Mutations in a minibinder against a Sphingomonas DUF4440 protein

The starting design, a 73-residue minibinder, paired its first strand with an edge strand of the target, a DUF4440 domain-containing protein from an unclassified Sphingomonas. Its first helix lay across the adjoining sheet, and a loop and second helix extended the interface. All structures and binding outcomes were estimated by computation, and none was measured.

Target sequence: MKIEVGQREIIDVIERFWRAMDARDTVTASTLVASDLIVIDAFAPFHWAGANSFNRWVDSLWAFCDSNDISVGQTTLRAPSRLNIAGDHGYVVSPAIMASARGNELVSQQGMVITTLRRLDGAWRIATLVWAGR

Starting binder sequence: MEEEYFNGDTVVLKMGPVSKEFQKKMLKFMEDYITKNFPEGDLSLDDFYEVYEAMEEYFKEKGKPLDFTIEVQ

Structure prediction before any mutation:
């Protein structure tokens, strides 16, 4: 895949987002998302949209981790399998490995991170974030 | 009663107690190894075994032998 300047910018946003999330740096992560963020994830309630959706998703994520004795996590993003830009809109499909420590276990899961982005005030922001398990 | 269902895409490494800091080092090793040796596409089960075996050898050489088993879920 030939990477153009605009494509590099959105890949960088996605990578920075997951590095921040892996570090539990939600302040940094929040600067990389649109105010109308939509999240779909594999734990209840599976869908977060509307006001303050990022923080509500993060609260649910930490509660899920606490309930399952998950203490650390790491996202290994793979080269995008799909990457399209049309004007101020981006669409990226990234194979990923989510690895976590659960008590005395390391759990590795493969799936896809599906990301849409919008360019807002000269900066790309994540507008939709989906974890699609395999 | 089983508490988890097999989903075919989950690999679990079971080990003895280790510190949170050591678990971070293990996860970092996995990320680095996967990025270097499997830069694109999905990992096969054999690929996951390679990653875990490399990790075991790496930490054994550092005086931290891992006593673990691998399960596919």
């Amino acid at each position: 895949m030939k990477i153009e300047v605009g494509q590099r910018e959105i890949i960088d946003v996605i990578e920075r987002f997951w590095r921040a999330m892996d570090a539990r740096d939600t302040v940094t992560a929040s600067t990389l998302v649109a105010s109308d963020l939509i999240v779909i994830d594999a734990f209840a309630p599976f869908h977060w949209a509307g006001a303050n959706s990022f923080n509500r998703w993060v609260d649910s994520l930490w509660a899920f981790c606490d309930s399952n004795d998950i203490s650390v996590g790491q996202t290994t993003l793979r080269a995008p399998s799909r990457l399209n830009i049309a004007g101020d809109h981006g669409y990226v499909v990234s194979p990923a490995i989510m690895a976590s420590a659960r008590g005395n276990e390391l759990v590795s899961q493969q799936g896809m991170v599906i990301t849409t982005l919008r360019r807002l005030d000269g900066a790309w922001r994540i507008a939709t974030l989906v974890w699609a398990g395999r | 009663m089983e508490e988890e269902y097999f989903n075919g895409d989950t690999v679990v490494l079971k080990m003895g107690p280790v510190s949170k800091e050591f678990q971070k080092k293990m996860l970092k090793f996995m990320e680095d190894y996967i990025t270097k040796n499997f830069p694109e596409g999905d990992l096969s089960l054999d690929d996951f075994y390679e990653v875990y075996e490399a990790m075991e050898e790496y930490f054994k050489e550092k005086g931290k032998p891992l006593d673990f088993t691998i399960e596919v879920q």

Each trial mutated the best design so far, called the parent. Residues belong to the binder unless labelled as the target's.

The first trial made F48M in the second helix, and predicted affinity fell below the parent's. F48 had packed against target S108 and Q110, which methionine only grazed. A flexible chain probably covered this surface less well than a broad ring.

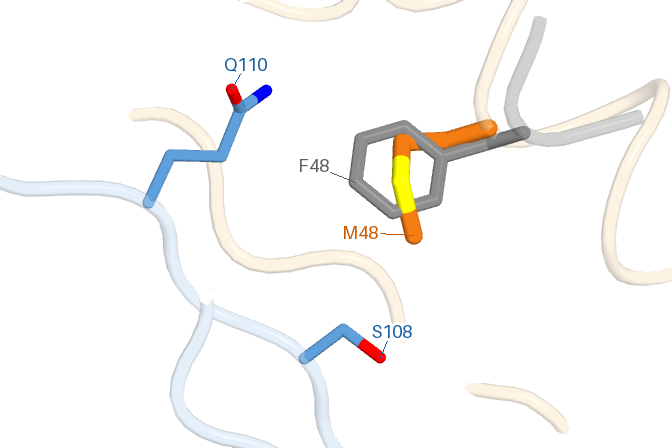
F48M beside target S108 and Q110, with the old side chain gray, the new one orange and target residues blue. Only one of the repeated predictions is pictured each time, with dashes for its possible hydrogen bonds; the description keeps to bonds found in a majority of the models.

The second trial combined E4G, P17A and Y52N and was flagged for a predicted affinity loss. Loop positions 4 and 17 had little or no target contact before or after. In the second helix, Y52 had hydrogen-bonded to target S108, which the shorter asparagine did not reach. This was the likeliest cause, although it was not isolated.

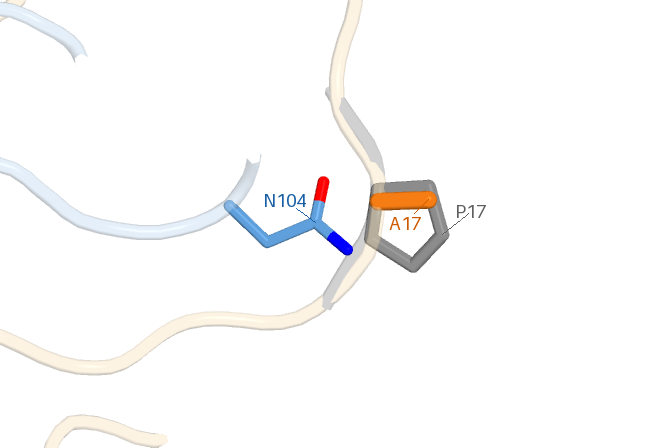
P17A near target N104.

Carrying V12I in the pairing strand, the binder was expected to bind about as well as the parent. Both branched side chains packed against target E105 and V107, so the extra carbon apparently added little.

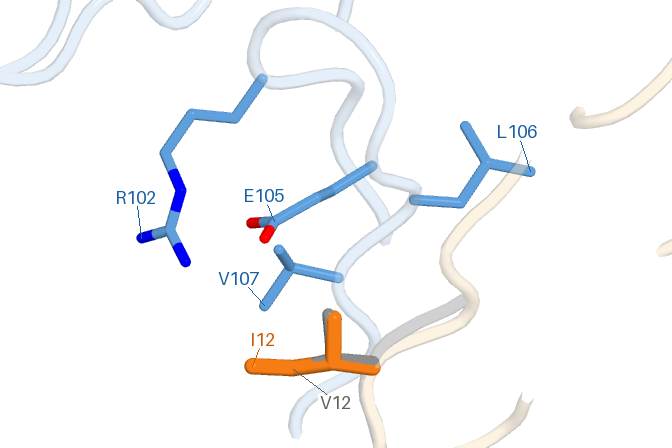
V12I with target E105 and V107.

With G8P, M30E and E31S, modelled affinity rose, and this variant became the parent. Loop residue P8 gained a backbone hydrogen bond to target Q110, perhaps because proline stiffened the chain. In the first helix, E30 hydrogen-bonded to target S108, which methionine had only brushed. S31 gave up a salt bridge to target R19 but kept packing on target Q74 and hydrogen-bonded to target T76. Polar groups plausibly suited these hydroxyl-bearing partners, but no single mutation could be credited.

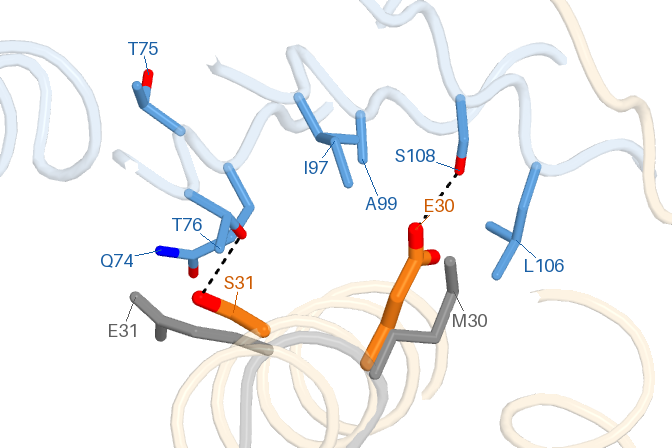
E31S and M30E near target Q74, T76 and S108.

The next trial made M26Y, L27R and E30N in the first helix, and a large loss of affinity was predicted. Y26 still packed on target L106, whereas N30 lost the hydrogen bond to target S108. L27 had contacted a patch including target V72, A99 and L106, but arginine kept only target G73 and Q74. Placing a charge on this largely nonpolar patch probably contributed.

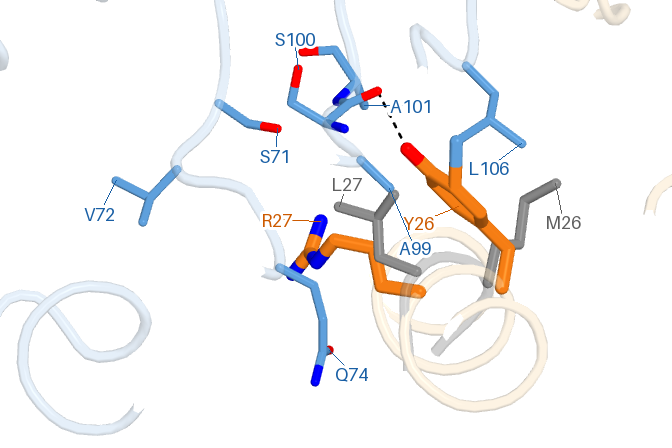
L27R and M26Y near target V72, Q74, A99 and L106.

Carrying F48K, the binder was predicted to be weaker than the parent. Lysine lost the ring's packing on target Q110 and scarcely reached target S108, while V12 and L13 also lost packing. As with methionine, a flexible chain seemed a poor substitute for the ring.

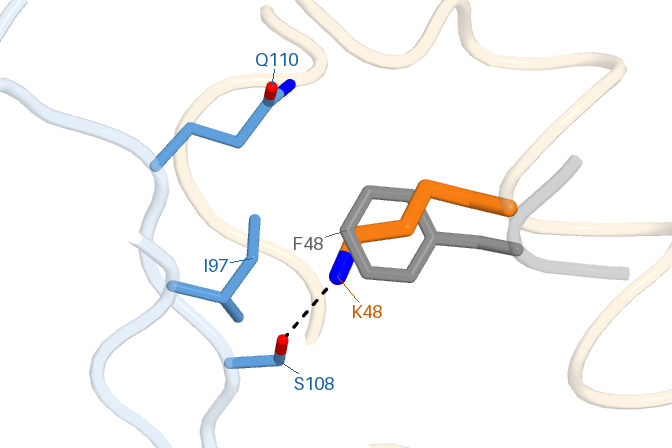
F48K with target I97, S108 and Q110.

The N7I variant had higher computed affinity and became the parent. In the loop before the strand, asparagine had made no lasting contact, whereas isoleucine packed against target R134, plausibly using arginine's hydrocarbon portion. Salt bridges also appeared from D9 to target R134 and from K14 to target E105, although M15 and L27 lost some packing.

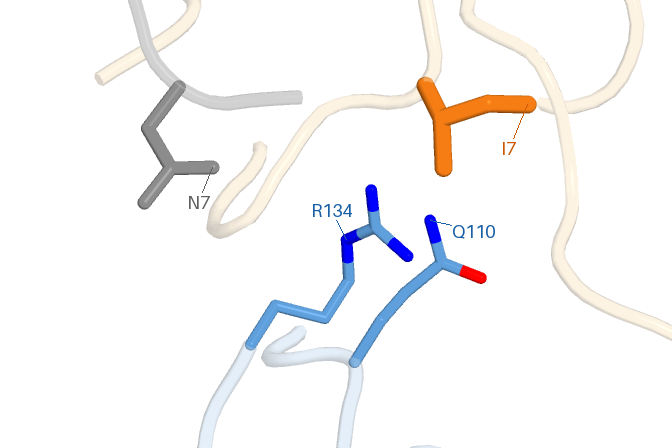
N7I near target Q110 and R134, with the old binder laid onto the new pose.

Combining P8K, D9S and K24M brought a large predicted loss. K8 lacked proline's backbone hydrogen bond to target Q110, S9 exchanged the salt bridge with target R134 for a hydrogen bond to its backbone, and I7 no longer packed there. In the first helix, M24 kept lysine's contact with target V72. Disturbance of the loop was a plausible explanation.

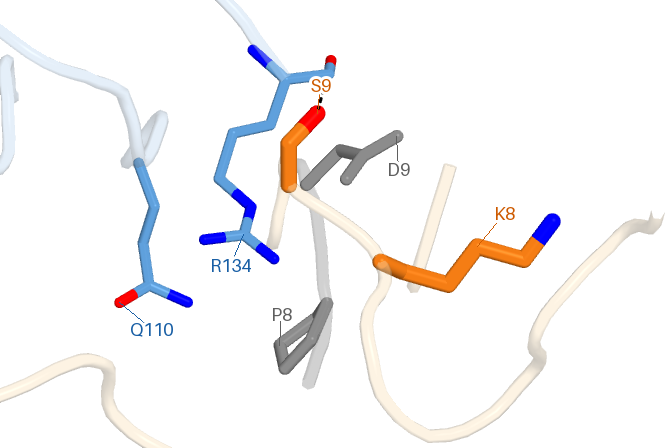
D9S and P8K near target Q110 and R134.

Carrying D9S, T10I and E40D, the binder was expected to match the parent. S9 again lost the salt bridge, I10 packed on target Q109 as threonine had, and loop residue D40 gained a backbone hydrogen bond to target R78. Tolerance of D9S here suggested that the preceding loss owed more to P8K or K24M.

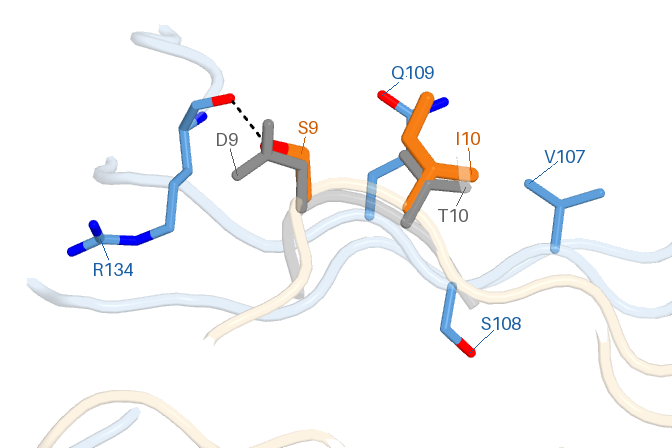
D9S and T10I near target Q109 and R134.

T10I alone left modelled affinity about the same. Either branched side chain packed on target Q109, suggesting that this strand position did not need threonine's hydroxyl.

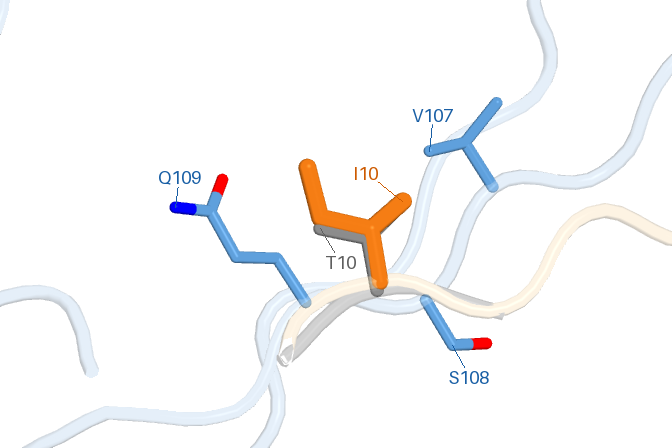
T10I beside target Q109.

The next trial made E40S, D42N and L43E in the loop between the helices and was flagged for a predicted loss. Position 40 remained peripheral, and neutral N42 lost the salt bridge to target R134. E43 gained one to target R78 but gave up leucine's packing on target I97. The new charge pair apparently did not offset these losses.

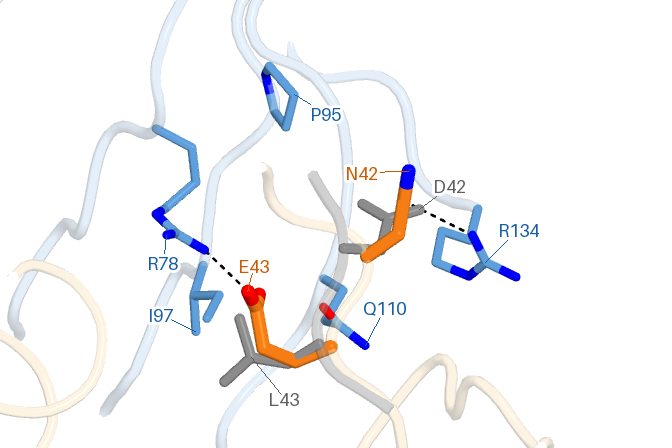
L43E and D42N near target R78, I97 and R134.

With D9S, M15L and D42E, the binder was predicted to be no different from the parent. S9 again lacked its salt bridge, while the still-acidic E42 retained one with target R134. Just past the strand, L15 kept the backbone hydrogen bond to target N104 and added packing on target L106.

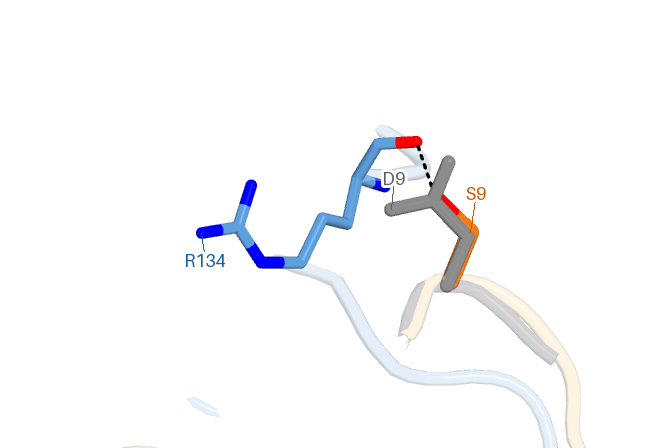
D9S beside target R134.

The loop mutations G16S, P17A and F38Y together left computed affinity about level. Positions 16 and 17 lost some contact with target N104. Y38 hydrogen-bonded to target R78 through its backbone, as phenylalanine had, so the added hydroxyl had no evident role. Tolerance of P17A further implicated Y52N in the second trial.

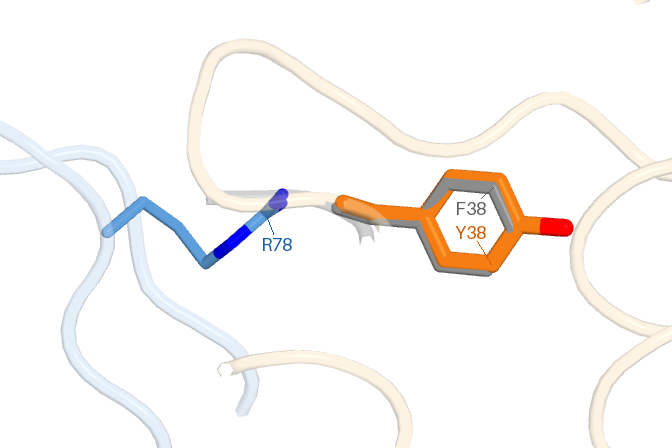
F38Y beside target R78.

D42E alone registered as neutral for predicted affinity. The longer acid preserved the salt bridge to target R134, indicating some latitude in reach.

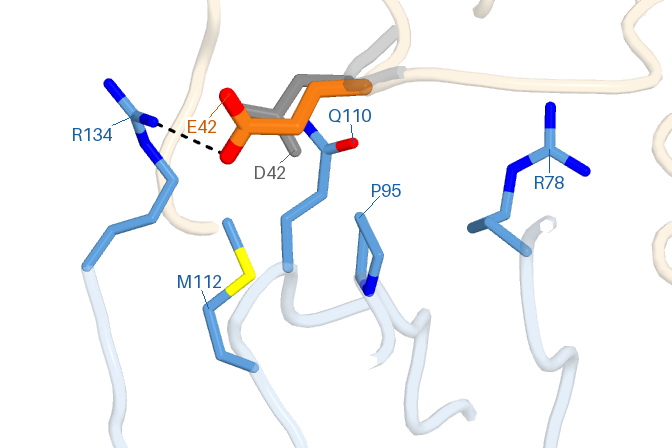
D42E near target Q110 and R134.

Carrying V18I, D42F and L43F, the binder was expected to bind much like the parent. Loop position 18 remained marginal. F42 replaced the salt bridge with packing on target P95, Q110, G111, M112 and R134, while F43 kept contact with target I97 and added packing on target R78. Broader packing may have compensated for the missing charge, which asparagine had not done.

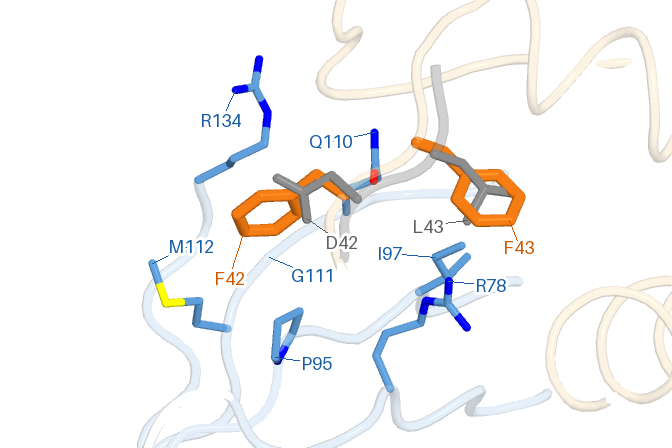
D42F and L43F near target P95, I97, M112 and R134.

With E30L, E40L and F48L, modelled affinity dropped sharply. L30 could not hydrogen-bond to target S108, and L48 lost the ring's packing on target I97 and Q110. L40 gained a backbone hydrogen bond to target R78. The result agreed with earlier losses on replacing F48, although the contributions were not separated.

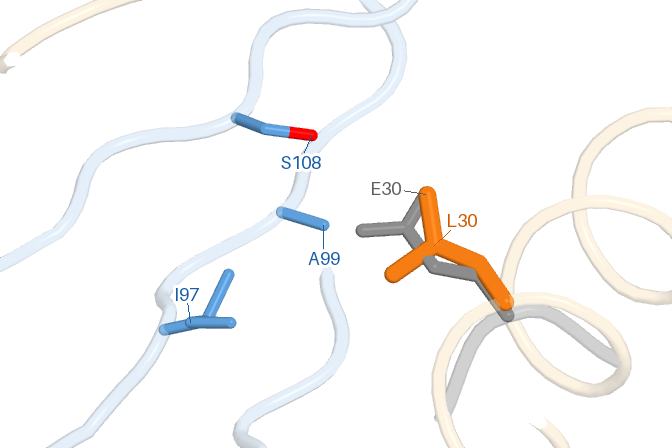
E30L near target I97, A99 and S108.

The combination I7P, Q23K and E30Q was flagged for a predicted loss. P7 lost isoleucine's packing on target R134. In the first helix, K23 kept its contacts with target A101 and G103 but lost target L106, while Q30 preserved the hydrogen bond to target S108. Lost packing offered a likely explanation, though removing the charge at position 30 may also have mattered.

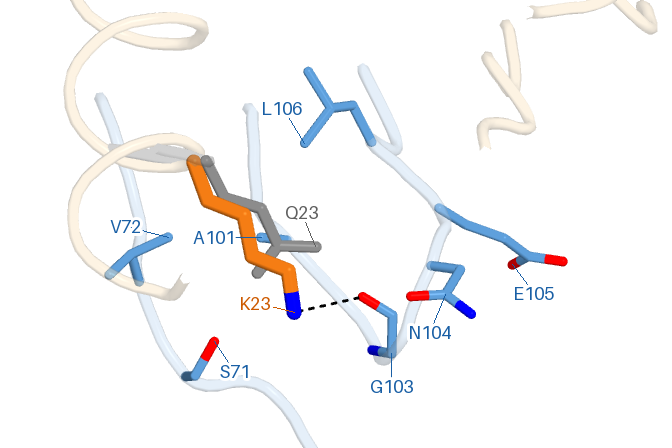
Q23K near target A101, G103 and L106.

The best design carried N7I, G8P, M30E and E31S. It was predicted to bind far more strongly than the starting design, with a confidently modelled interface.

Final binder sequence: MEEEYFIPDTVVLKMGPVSKEFQKKMLKFESDYITKNFPEGDLSLDDFYEVYEAMEEYFKEKGKPLDFTIEVQ

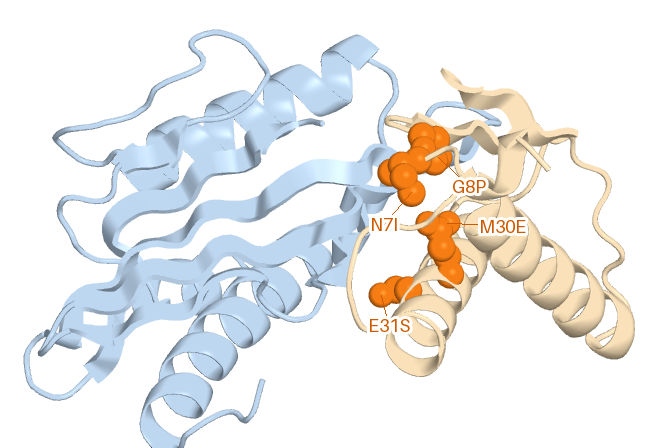
The final complex, with the target pale blue, the binder pale orange and side chains differing from the start as orange spheres.

Overall, the predictions favored a binder that paired its backbone with target N104, L106, S108 and Q110 and packed isoleucine at position 7 against target R134. They favored the aromatic F48 over target I97 and Q110. Evidence from combined mutations also supported proline at 8, nonpolar side chains at 27 and 43 over target L106 and I97, and hydrogen-bonding E30, S31 and Y52 facing target S108 and T76. Position 42 accepted either acid or, alongside L43F, phenylalanine, and positions 9, 10 and 12 tolerated modest changes. The changes to avoid, by these predictions, were replacing the ring at 48 and, less certainly, placing charges at 27 or 43 or removing the hydrogen bonds to target S108.